The target was the antirestriction protein ArdA from Corynebacterium.

Target sequence: MFTQREAPDTVLEREPGVIVMCEHCYTVDGIDKGKFIKVSEWEEMPTAKEIHEWNGYPITNKCDTAKIFRSYGLPEGYEIEPGNVEAWTGAYDQIGYTLWPAFCRWAEEGVVIEDMDNVPDVATFEEQFCGWWPSFYEYALNLAEDTGLMEDTDPDSPLRTYFDWDSWVSDLAYDYTVTTTDAREGGVFIYRNF

Starting minibinder sequence: SNLERLKKGVRVLRAEGMSDDEIIAYKMKNDAWYIILDEQFKEENPGATERQFERYLSKYTKEELLEIAEEMVEEAIEEVEEEEEEEEQ

Structure prediction before any mutation:
């Protein structure tokens, strides 16, 4: 596939998941030791007893509730709950670690179709995602080459040097959504609006 | 506040016999550093989203994040020690 670049190299990369904690210890005693659980490893909500067994901190009779402290690695506005974890695991398994940031930014732009569990639809993302590029301009030039925009013109024609690429790219951009990445390398994720 | 939450935890861990170095090591394992940074970020940025927090984290290496979290734990330890010394006087 020549339309995508390699994923951005980031300093802190995470699989999607949750942090679970004993509600009593965090809220009342100020204990901040939780457990990160990846969506791919989630089976069911841990009990407070299981959380205490992980962290080695003494359990009391007040430690009766486990709580999801935070979901992470998801698009804004989405949460992992015990009832939808399999749908999130399925989405992550299809998209993969490398493209997951692009999937999340796609879902945040509000152009998405969701499945029955309110998870953004992976098939639609795959149809709309155009890759990670240094800029929309570079994507557009590559698109022009790949679709043969100039194939009916003489390669040596002076008309190729007078083509108004800036105007063509600007008009093309109306059909696309372009987002920044969180990567240190910069660049953009590009999605078609159709 | 996040500092007062950390101080409560420090008092509990000290009552169980942990040294300052053991408390710091405990807080830097099992993603406690992430929770410490998350609470601090939300206190400084009310209404912050997960994305805004993860963008903040992405500005630093993991070693830098651990150092930031460690400094917060050290501040909490220092304040607990000062308060315990005042109570003894």

All structures, and all verdicts on whether binding rose, fell or held, were computed rather than measured.

## Mutant 1: position 8

With p.Lys8Arg in helix 1, the design was a poorer predicted binder, so the starting sequence remained the working design. Lys8 had rested against target Asp29. Arginine preserved the charge, but the complex could not be modelled reliably, leaving the cause unclear.

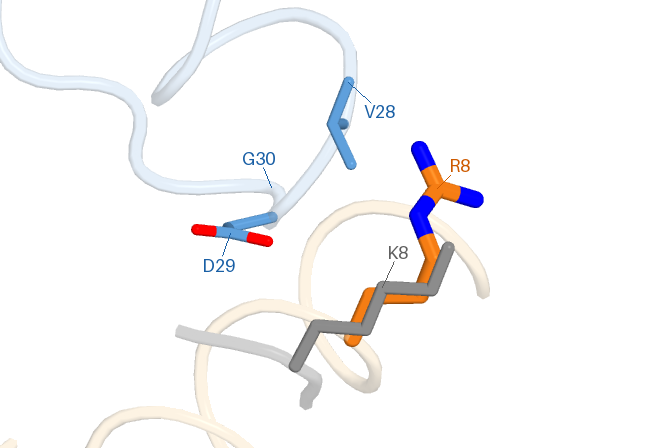
The p.Lys8Arg substitution is shown near target Asp29, with the old side chain gray, the new one orange and target residues blue. These views use one predicted model apiece and draw its polar contacts as dashes; the text counts only contacts that most of the models share.

## Mutant 2: positions 5 and 27

Together, p.Arg5Tyr in helix 1 and p.Lys27Tyr in helix 2 came out behind in the prediction. Both original residues had formed salt bridges with target Asp32, which neutral tyrosines cannot replace. That loss was a plausible cause, although no dependable structure emerged.

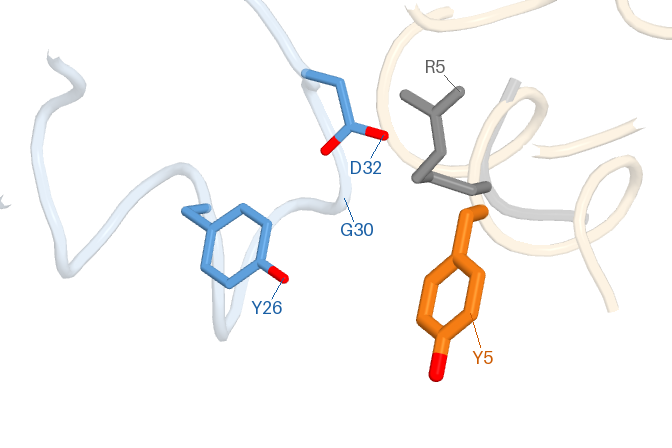
Target Tyr26, Gly30 and Asp32 appear beside p.Arg5Tyr.

## Mutant 3: position 9

The helix 1 substitution p.Gly9Lys was predicted to be severely damaging. Glycine had just grazed target Asp29, Gly30 and Ile31. There may have been too little room for lysine, but the mutant's placement was uncertain.

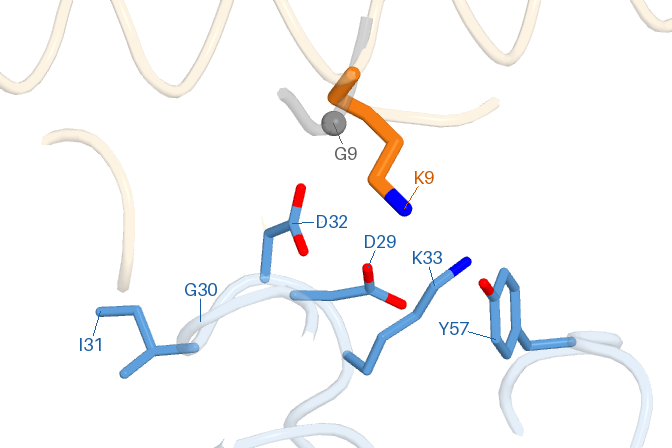
Here p.Gly9Lys is drawn with target Asp29 through Lys33 and Tyr57.

## Mutant 4: positions 8, 38 and 53

The mutant carrying p.Lys8Leu, p.Asp38Trp and p.Phe53Val was predicted to bind more weakly. It removed the positive charge beside target Asp29 and the helix 3 salt bridge to target Arg70; Phe53 in helix 4 had lacked stable target contact. No reliable pose was found, and the three effects could not be separated.

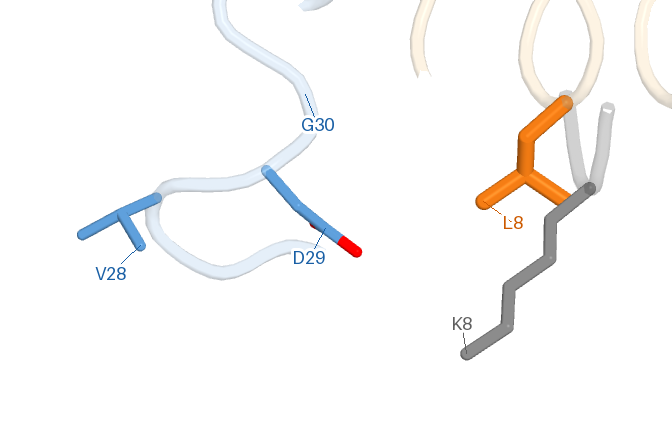
Target Val28, Asp29 and Gly30 accompany p.Lys8Leu.

## Mutant 5: positions 31 and 32

Combining p.Asp31Met and p.Ala32Lys in helix 3 gave a poorer predicted binder. Binder Asp31 had leaned on target Phe36, while Ala32 had brushed target Asp32. Those neighbours might seem to suit methionine and lysine, and without a trustworthy pose the decline went unexplained.

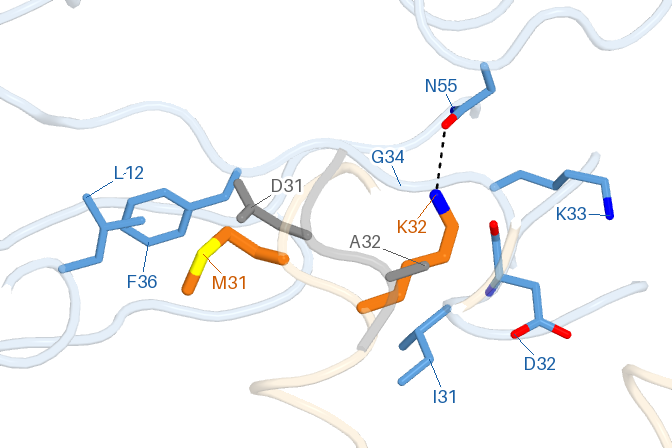
Both p.Asp31Met and p.Ala32Lys are shown near target Asp32, Lys33 and Phe36.

## Mutant 6: positions 5 and 16

In helix 1, p.Arg5Lys with p.Glu16Gln was predicted to be tolerated, ranking about level, and was not adopted. Lys5 lost the salt bridge to target Asp32 but hydrogen-bonded to target Tyr26. Gln16 kept contact with target Tyr57 and reached Pro58. Gains and losses may have cancelled.

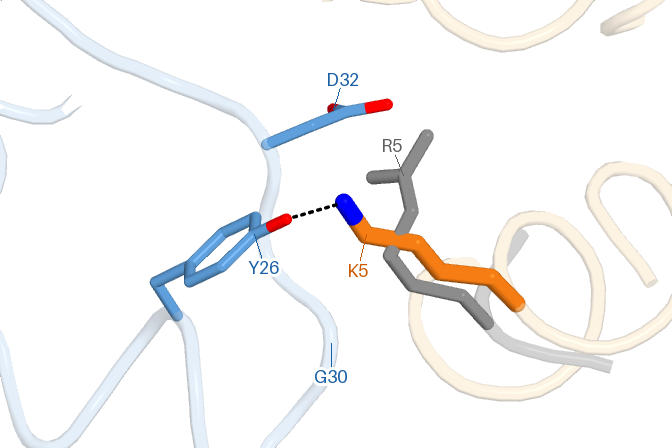
The view shows p.Arg5Lys with target Tyr26, Gly30 and Asp32.

## Mutant 7: positions 12, 26 and 58

The combination of p.Val12Thr, p.Tyr26Phe and p.Ser58Thr came out ahead in the prediction and became the working design. Val12 in helix 1 had touched target Ile31 and Tyr57; threonine, similar in size but bearing a hydroxyl, instead hydrogen-bonded to the target Asp29 backbone. In helix 2, Phe26 kept tyrosine's contact with target Lys33, bonded to it through its own backbone, and met Ile31 and Tyr57, suitable partners for a nonpolar ring. Position 58 stayed peripheral. No single substitution could be credited.

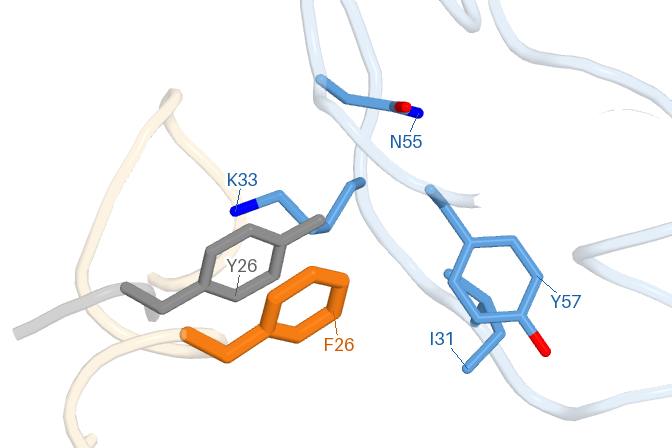
Target Ile31, Lys33 and Tyr57 are drawn around p.Tyr26Phe.

## Mutant 8: positions 8, 9 and 49

Introducing p.Lys8Gln, p.Gly9Asn and p.Thr49Lys was predicted to be damaging. Gln8 retained target Asp29 but lost Gly30, Asn9 pressed against target Ile31, and loop residue 49 stayed beside target Glu76. Binder Glu16 lost its hold on target Tyr57, suggesting that added bulk at position 9 may have disturbed helix 1.

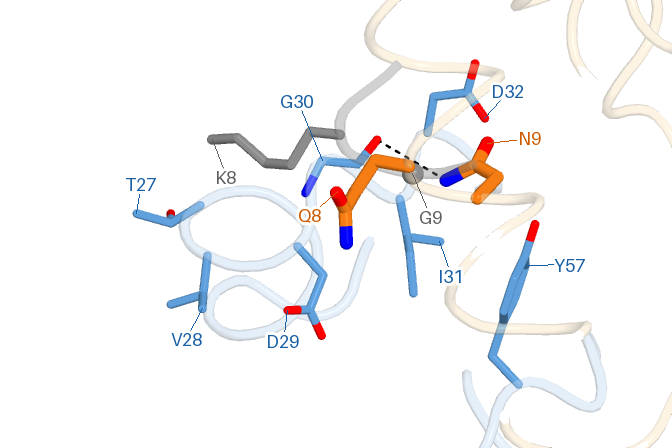
Both p.Lys8Gln and p.Gly9Asn appear with target Asp29, Gly30 and Ile31.

## Mutant 9: positions 8 and 58

With p.Lys8Tyr and p.Ser58's successor changed by p.Thr58Arg, the mutant was predicted to bind more weakly. Previously marginal, position 58 gained a salt bridge to target Asp182. However, Tyr8 lost target Gly30, Thr12 lost its bond to target Asp29, and Leu13 left target Ile31. The losses along helix 1 apparently outweighed the new charge pair.

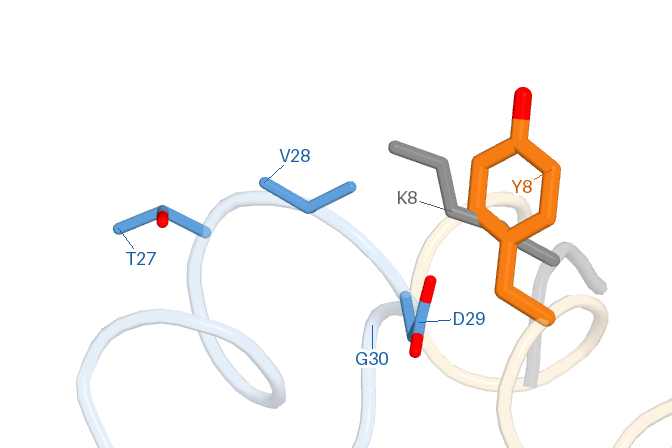
Here p.Lys8Tyr is shown beside target Thr27 through Gly30.

## Mutant 10: position 16

On its own, p.Glu16Phe produced a better predicted binder and was carried forward. This helix 1 residue gave up a hydrogen bond to target Tyr57 and laid its ring against both Tyr57 and Pro58, while binder Thr12 also reached Tyr57. Aromatic rings pair well with tyrosine and proline, so nonpolar burial probably mattered more here than the bond.

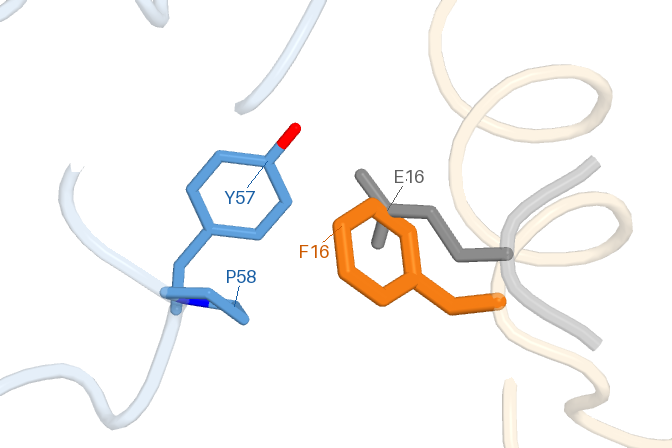
Target Tyr57 and Pro58 are shown with p.Glu16Phe.

## Mutant 11: positions 54 and 59

The helix 4 pair p.Glu54Tyr and p.Lys59Tyr came out far behind in the prediction. Glu54 had lain against target Tyr72 and hydrogen-bonded to the Gly73 backbone; tyrosine turned to target Arg14 instead. Binder Glu50 also lost its salt bridge to target Arg70. Position 59 made no lasting target contact in either form, making position 54 the likelier cause.

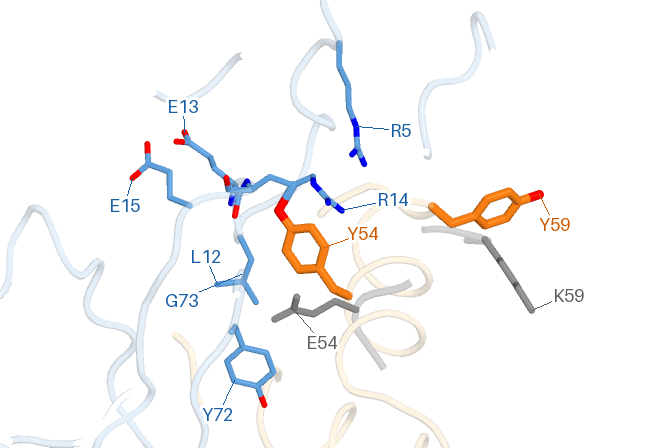
The view shows p.Glu54Tyr and p.Lys59Tyr with target Arg14, Tyr72 and Gly73.

## Mutant 12: positions 50 and 66

Carrying p.Glu50Asn in helix 4 and p.Leu66Lys in helix 5, this mutant was predicted to bind more tightly and became the working design. Position 50 exchanged a salt bridge with target Arg70 for a hydrogen bond to the Ser71 backbone and contact with Tyr72. Binder Asp38 and Phe53 also engaged that tyrosine. The shorter, neutral amide may have allowed a closer fit, though an indirect effect from position 66, off the interface, remained possible.

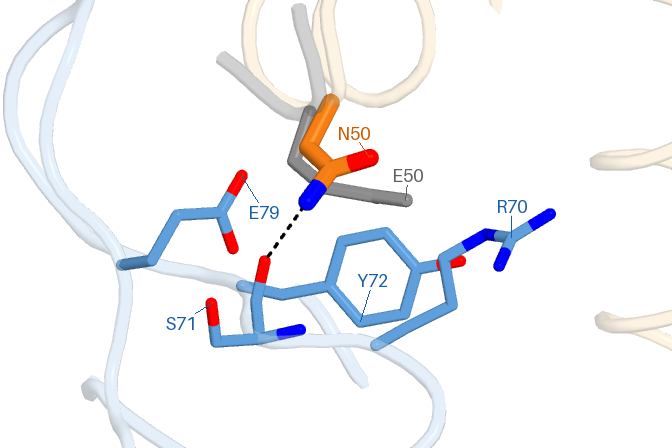
Target Arg70, Ser71 and Tyr72 appear around p.Glu50Asn.

## Mutant 13: positions 38 and 50

Pairing p.Asp38Glu with p.Asn50Glu made a much poorer predicted binder. Glu38 kept the salt bridge to target Arg70 but lost the hydrogen bond to Tyr72. Glu50 gave up the target Ser71 backbone and, despite new bonds to Arg14, Gly73 and Glu76, brought its charge close to that same acidic Glu76. The binder shifted, possibly in part through repulsion.

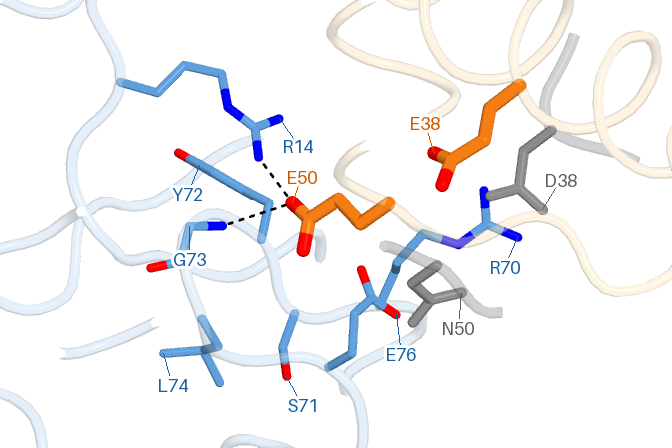
Both p.Asn50Glu and p.Asp38Glu are drawn with target Arg14, Arg70, Tyr72 and Glu76.

## Mutant 14: positions 33 and 58

Jointly, p.Trp33Pro and p.Thr58Ser were predicted to be advantageous, and both entered the working design. Neither position held a steady target contact before or after. Elsewhere, binder Asp31 gained target Thr10 and a bond to the Val11 backbone, and the Phe26 backbone bonded to target Gln4, although Lys62 lost a salt bridge to target Asp9. Proline near the start of helix 3 may have favored this arrangement, but its effect was not isolated.

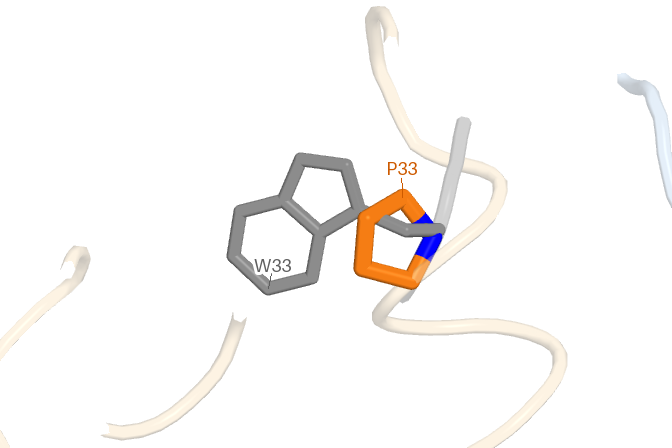
The p.Trp33Pro substitution is shown with no target residue close enough to draw.

## Mutant 15: positions 16 and 38

After p.Phe16Gln and p.Asp38Glu, the design was predicted to bind far more weakly. Phe16 had contacted target Phe2, Tyr57 and Pro58, whereas glutamine kept only Tyr57. Binder Met18 and Phe26 also lost target Phe2. Since Glu38 preserved the bonds to target Arg70 and Tyr72, the broken hydrophobic cluster seemed the likelier explanation, though Glu38 could not be cleared.

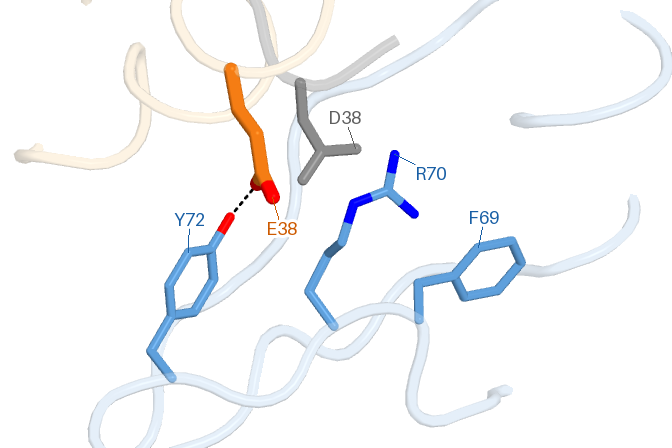
Target Phe69, Arg70 and Tyr72 accompany p.Asp38Glu.

## Mutant 16: positions 8, 38 and 50

The set p.Lys8Glu, p.Asp38Glu and p.Asn50Glu finished far behind in the prediction. Glu8 withdrew from target Asp29 and Gly30, while Glu50 again left the target Ser71 backbone and approached Glu76. Glu38 kept its polar partners, but the binder moved. Placing acids beside two acidic target residues probably contributed.

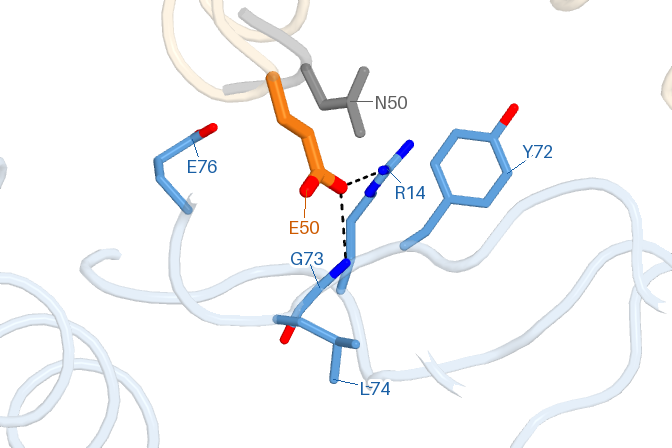
With the old binder laid onto the new pose, p.Asn50Glu is shown near target Tyr72, Gly73 and Glu76.

## What the target wanted

The best design was mutant 14, a far better predicted binder than the start, with a confidently modelled interface. It retained p.Val12Thr, p.Glu16Phe, p.Tyr26Phe, p.Trp33Pro, p.Glu50Asn and p.Leu66Lys, while position 58 had returned to serine.

Final sequence: SNLERLKKGVRTLRAFGMSDDEIIAFKMKNDAPYIILDEQFKEENPGATNRQFERYLSKYTKEELKEIAEEMVEEAIEEVEEEEEEEEQ

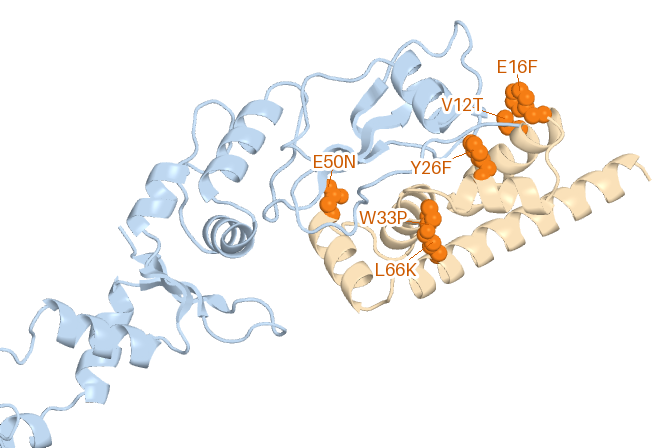
The final complex shows the target in pale blue and the binder in pale orange, with changed side chains as orange spheres.

The predictions favored a hydrophobic group of binder Leu13, Phe16, Met18 and Phe26 around target Phe2, Tyr57 and Pro58, with Phe16 the only gain shown in isolation. Along the target's Asp29 to Asp32 loop, they favored basic residues at binder positions 5 and 27, lysine at 8, glycine at 9 and a small hydroxyl side chain at 12.

Binder Ile35 supplied nonpolar contact with target Ile19, Met21 and Phe69. Around target Arg70 to Gly73, the preferred arrangement had a short acid at binder position 38, a neutral amide at 50 and glutamate at 54.

The predictions argued against replacing Lys8, enlarging Gly9, removing both salt bridges to target Asp32, or putting acids near target Asp29 and Glu76. Glutamate at 38 and tyrosine at 54 also appeared only in much poorer predicted binders, although neither was tried alone.